# Shaping a nanobody against fluoroacetyl-CoA thioesterase

A proline sits in a loop just beyond a helix of fluoroacetyl-CoA thioesterase, our target. Its ring and the neighbouring leucine offer a nonpolar patch, near strands that mix hydrophobic and charged side chains. What should a nanobody bring to such a surface?

Target sequence: MSVFATPALVGLMEKAALSSVEPLLEQGTTTVGTRVDVKHLAATPVGMTVVATSRLVEVDGKRLVFEVEARDNVDLVGMGIHERFIVKTESFIRRVEDKLPKN

Starting nanobody: QVQLQESGGGLVQPGGSLRLSCAASGRISSTDMMSWFRQAPGKEREFVAVALGGGGKPFYADSVQGRFTVSRDDAKNTVYLQMNSLKPEDTAVYYCAIFGGWVSIADNPYWGQGTQVTVSA

All structures here are computer models, and the effects on binding are predicted from them, not measured. Residues are numbered sequentially along each chain, without an antibody numbering scheme.

At the start, the binder's framework residues Phe37, Phe47 and Glu44 meet target Pro23, Leu24 and Gln27, respectively, while its Asp62 forms a salt bridge with target Lys62. CDR2 lies against target Leu56 and Val59, and CDR3 reaches the helix, the proline and the strands.

## 1. G101D

Binder Gly101, in CDR3, only grazes target Ser54 and Arg55. What happens with an aspartate near that arginine?

Result: The mutant is expected to be a weaker binder, so the starting design remains the current lead. The model cannot place it reliably. A salt bridge may look plausible, but the loop perhaps needs glycine's small size or backbone freedom.

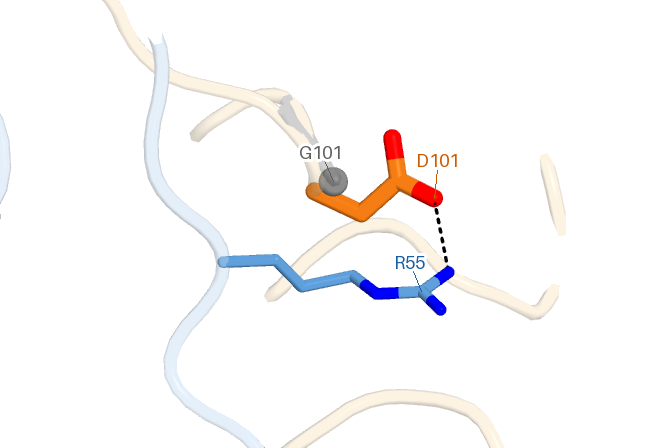
G101D is shown near target Arg55, with the old residue in gray, the new side chain in orange and the target in blue. Here and below, any dashes link polar atoms that lie close in one sampled model; the text counts only contacts that most of the models share.

## 2. F59M

In CDR2, binder Phe59 rests against target Val59. How does a flexible methionine compare with the rigid ring?

Result: The replacement is predicted to be advantageous and joins the current lead. Met59 reaches target Leu24 as well as Val59, although binder Glu44 loses its hydrogen bond to target Gln27. A bendable nonpolar chain probably fits better between these aliphatic residues.

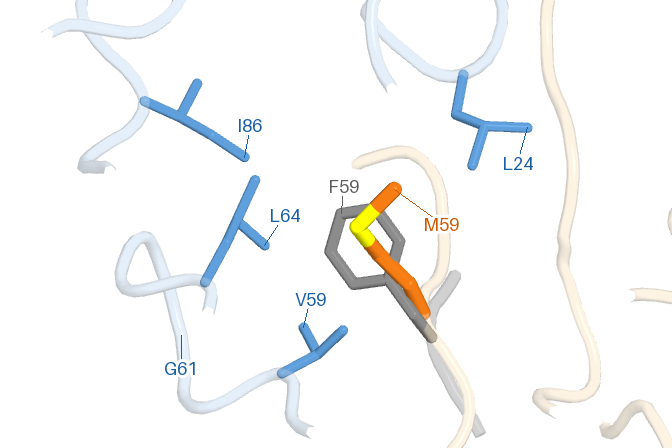
F59M is shown with target Leu24, Val59, Gly61, Leu64 and Ile86.

## 3. V103Y

Binder Val103, in CDR3, touches Ser20 on the target helix and shares a backbone hydrogen bond with target Ser54. What does the much larger tyrosine do here?

Result: We expect a stronger binder, and V103Y is carried forward. Tyr103 keeps those interactions and adds target Ala16 and Ser19, while binder Thr31 comes to rest on target Arg55. The small side chains on this stretch of helix likely leave room for a broad ring.

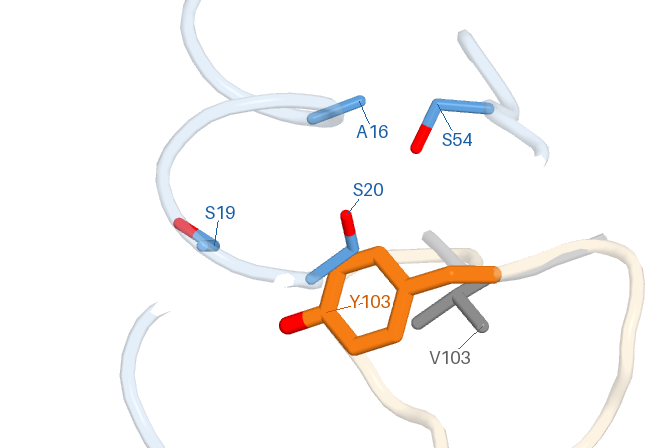
V103Y is shown with target Ala16, Ser19, Ser20 and Ser54.

## 4. F99Y

Binder Phe99, also in CDR3, lies against target Pro23. Does adding a hydroxyl to its ring matter?

Result: The change is predicted to be severely damaging, and Phe99 stays. No dependable binding arrangement emerges. One possibility is that the hydroxyl enters a nonpolar space, giving up water without finding a hydrogen-bond partner.

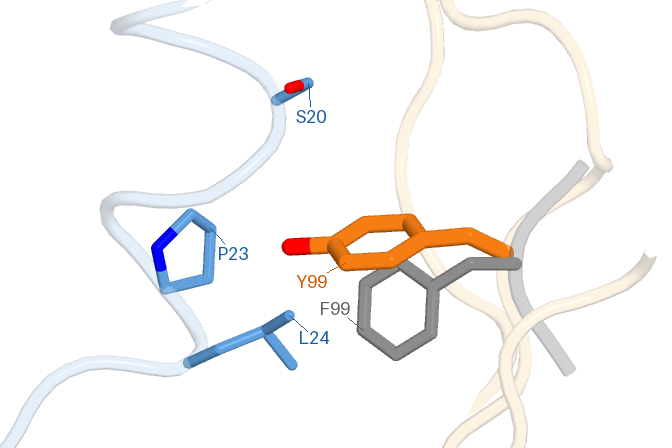
F99Y is shown with target Ser20, Pro23 and Leu24.

## 5. W102G

The binder's CDR3 Trp102 spans target strand residues Thr53 to Arg55 and Glu67 to Glu69. What follows from trading its bulk for glycine's flexibility?

Result: This mutant is expected to be a far weaker binder and is set aside. Its position on the target becomes uncertain, probably because glycine offers nothing to replace the indole's wide contact surface.

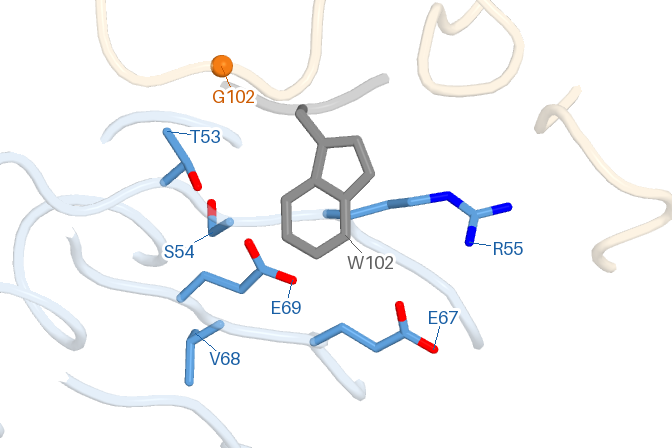
W102G is laid onto the earlier design's pose, beside target Thr53, Ser54, Arg55, Glu67, Val68 and Glu69.

## 6. G54Y

Binder Gly54, in CDR2, makes no consistent contact with the target. How does the design fare with a tyrosine there?

Result: Tyrosine is predicted to be highly damaging, so the glycine remains. With no trustworthy model of the complex, contacts cannot explain the loss. The loop may depend on a turn that glycine makes easily.

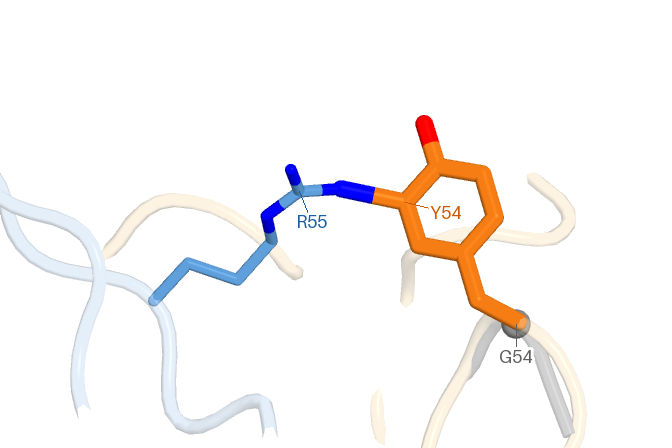
G54Y is shown near target Arg55.

## 7. G53W

Next door, binder Gly53 brushes target Arg55. Aromatic rings can stack against arginine, but they need space. Which consideration prevails with tryptophan?

Result: A much weaker binder is expected, and the current lead stands. The mutant finds no convincing placement, which suggests that the ring crowds the interface or distorts this glycine-rich loop.

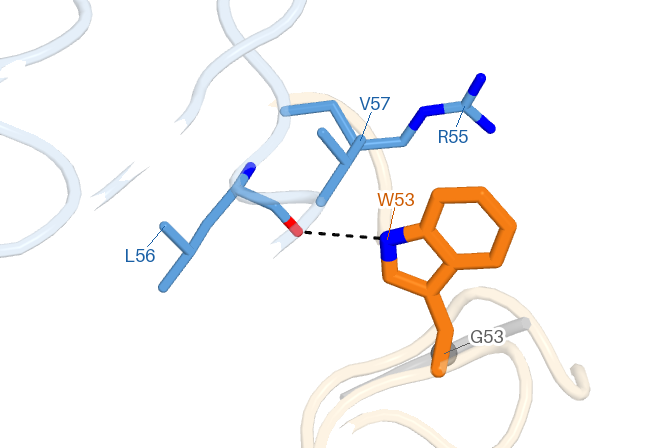
G53W is shown with target Arg55, Leu56 and Val57.

## 8. S104P

Binder Ser104, in CDR3, skims target Val51, Ala52 and Thr53. What is the effect of restraining its backbone with proline?

Result: The replacement is predicted to be very damaging and is dropped. Pro104 sits against target Thr53, but binder Trp102 loses contact with target Val68. Proline may bend the loop enough to disturb the tryptophan's fit.

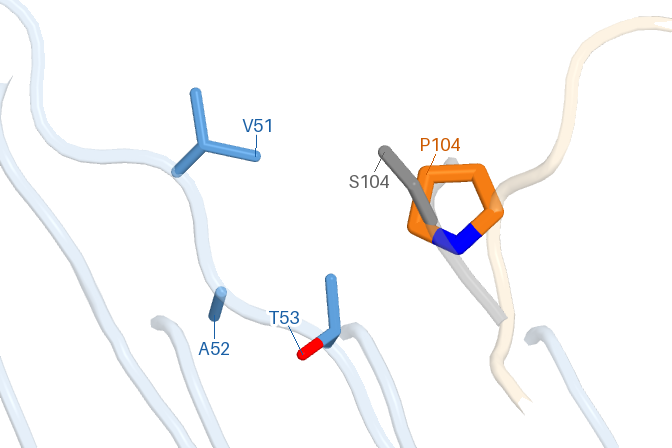
S104P is shown with target Val51, Ala52 and Thr53.

## 9. K57E

Binder Lys57, in CDR2, has only glancing contact with target Val59 and Asp60. Does reversing its charge make a difference?

Result: The mutant is expected to be a far weaker binder, so Lys57 is retained. Glu57 keeps just a faint contact with Val59. Attraction to the acidic neighbourhood of target Glu58 and Asp60 has probably become repulsion, since charges interact without close packing.

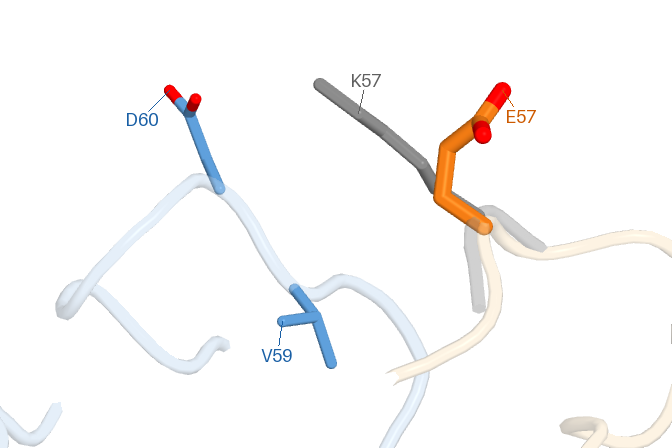
K57E is shown with target Val59 and Asp60.

## 10. M33L

In the current lead, CDR1 Met33 presses against target Leu24 and Leu56. How does a shorter, branched leucine compare?

Result: Leucine is predicted to be advantageous, and this mutant becomes the current lead. Leu33 touches those target residues only lightly, so the contacts do not explain the gain. It may have less flexibility to lose on binding, or leave its neighbours more room.

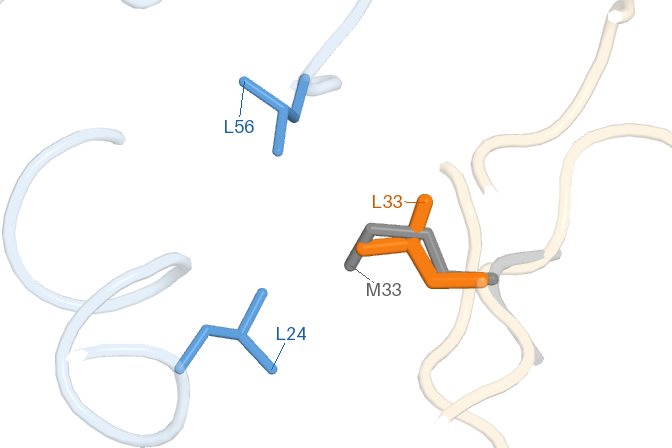
M33L is shown with target Leu24 and Leu56.

## 11. A106G

Binder Ala106, in CDR3, has no lasting contact with the target. What comes of removing its methyl group?

Result: A stronger binder is expected, and A106G is kept. Gly106 has no regular target partner either, but binder Ile105 now meets target Ala16. The freer backbone plausibly lets that neighbour settle against the helix.

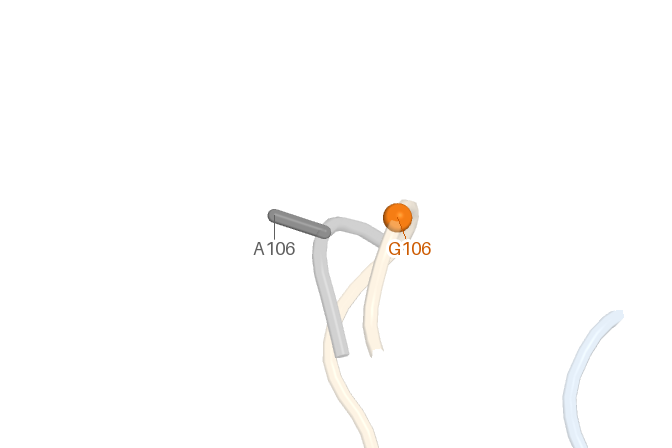
A106G is shown with no target residue close enough to be drawn.

## 12. Y103I

Binder Tyr103 covers Ala16, Ser19 and Ser20 of the target helix, with its backbone bonded to target Ser54. How does a wholly nonpolar isoleucine side chain perform?

Result: The replacement is predicted to be damaging, and tyrosine stays. Ile103 preserves the backbone hydrogen bond but reaches only Ser20 on the helix, just as valine did. Both branched residues appear to lack the ring's reach.

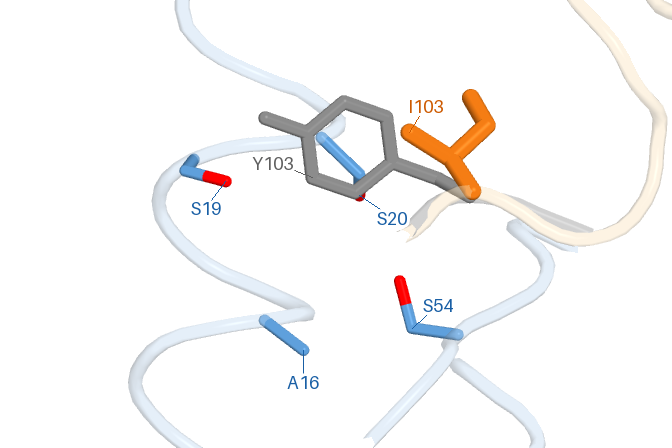
Y103I is shown with target Ala16, Ser19, Ser20 and Ser54.

## 13. T31S

In the current lead, CDR1 Thr31 makes only slight contact with target Arg55. Does trimming it to serine change anything?

Result: Serine is predicted to be tolerated, with no clear gain, so the current lead keeps threonine. Ser31 grazes Arg55 in the same way, suggesting that the methyl group contributes little.

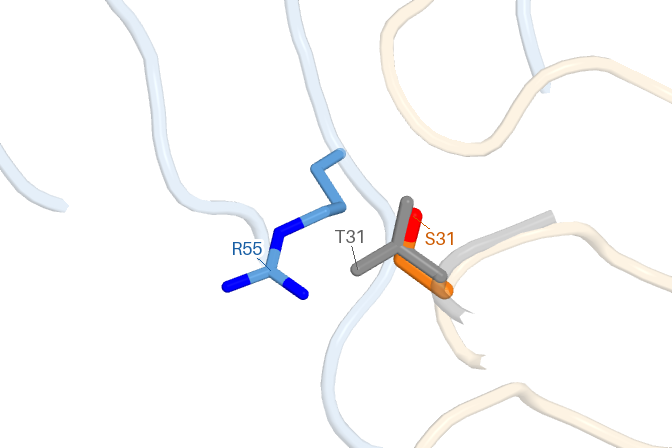
T31S is shown beside target Arg55.

## 14. F99Y

With M33L/A106G in place, binder Phe99 contacts both Pro23 and Leu24 of the target. How does tyrosine behave in this setting?

Result: The mutant is again expected to be a weaker binder and is not kept, though the loss is smaller than before. Tyr99 holds on to Pro23 but loses Leu24. The surrounding replacements may soften the penalty, yet the hydroxyl still seems poorly suited to this patch.

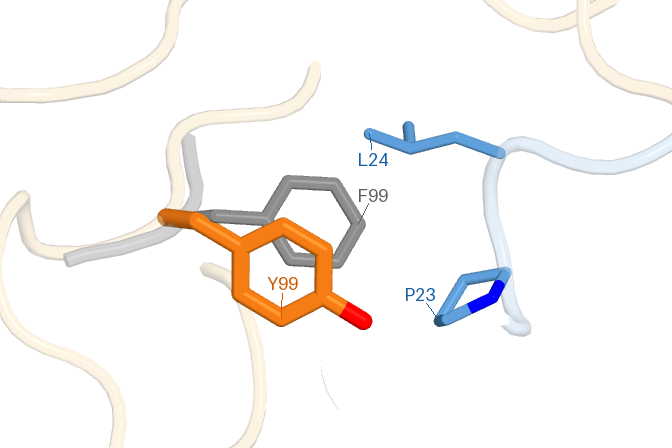
F99Y is shown with target Pro23 and Leu24.

## 15. F99E

Consider the same binder Phe99, lying against target Pro23 and Leu24. What if glutamate takes its place?

Result: Glutamate is predicted to be severely damaging, and Phe99 remains. The modelled complex is too uncertain to give contacts. Losing the ring and putting a charge against nonpolar residues are both likely costs, in keeping with the tyrosine mutants.

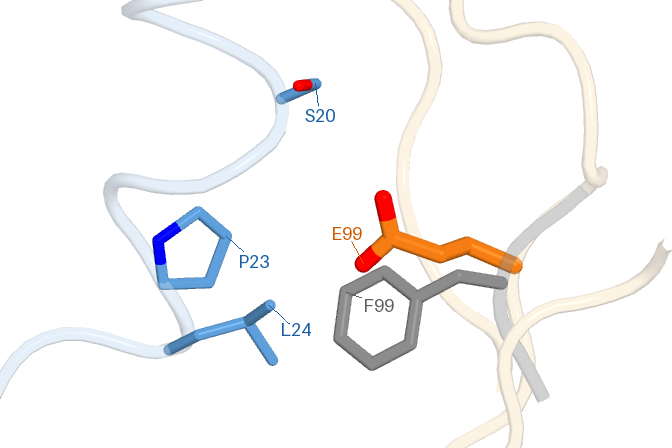
F99E is shown with target Ser20, Pro23 and Leu24.

## 16. T31I

Return to binder Thr31 and its light touch on target Arg55. What does a larger, more hydrophobic isoleucine do?

Result: Predicted binding is essentially unchanged, so the replacement is tolerated but not adopted. Ile31 does lie more closely against Arg55. Taken with the serine mutant, this suggests that contact here adds little.

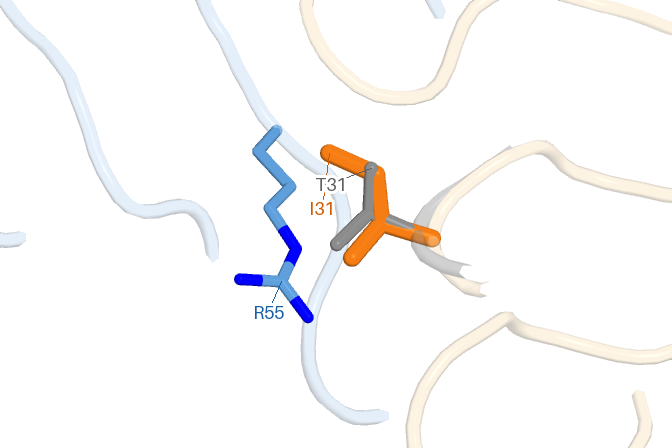
T31I is shown beside target Arg55.

## What this target wants from a binder

The best design overall is M33L/F59M/V103Y/A106G. It is expected to be a far stronger binder than the starting nanobody, and its interface is modelled with confidence.

Final sequence: QVQLQESGGGLVQPGGSLRLSCAASGRISSTDLMSWFRQAPGKEREFVAVALGGGGKPMYADSVQGRFTVSRDDAKNTVYLQMNSLKPEDTAVYYCAIFGGWYSIGDNPYWGQGTQVTVSA

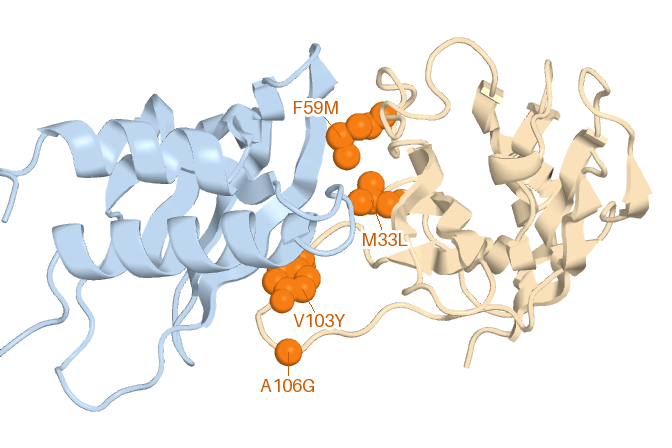
The final complex is shown with the target in pale blue, the binder in pale orange and the side chains that differ from the start as orange spheres.

Around target Pro23 and Leu24, the predictions favor nonpolar side chains. Binder Phe37, Phe47, Met59 and Phe99 cover this patch, while Leu52 lies along target Leu56, Glu58 and Val59. Phenylalanine is preferred to tyrosine or glutamate at binder position 99, methionine to phenylalanine at 59, and leucine to methionine at 33. Polar links from binder Glu44 to target Gln27, and from binder Asp62 to target Glu26 and Lys62, appear in the final model, although no mutant tests them directly.

Across the strands and helix, the predictions favor broad aromatic rings in CDR3. Binder Trp102 spans the strands, and Tyr103 covers the helix while its backbone pairs with target Ser54. Glycine at binder position 106 seems to help Ile105 approach the helix, where it meets target Lys15 and Ala16.

The predictions argue against aspartate at binder position 101, large rings at 53 and 54, proline at 104, and a negative charge at 57 near target Asp60. Binder position 31 accepts either serine or isoleucine. Sparse contact is therefore a poor guide to which residues can be changed freely, because loop shape and charge appear to matter too.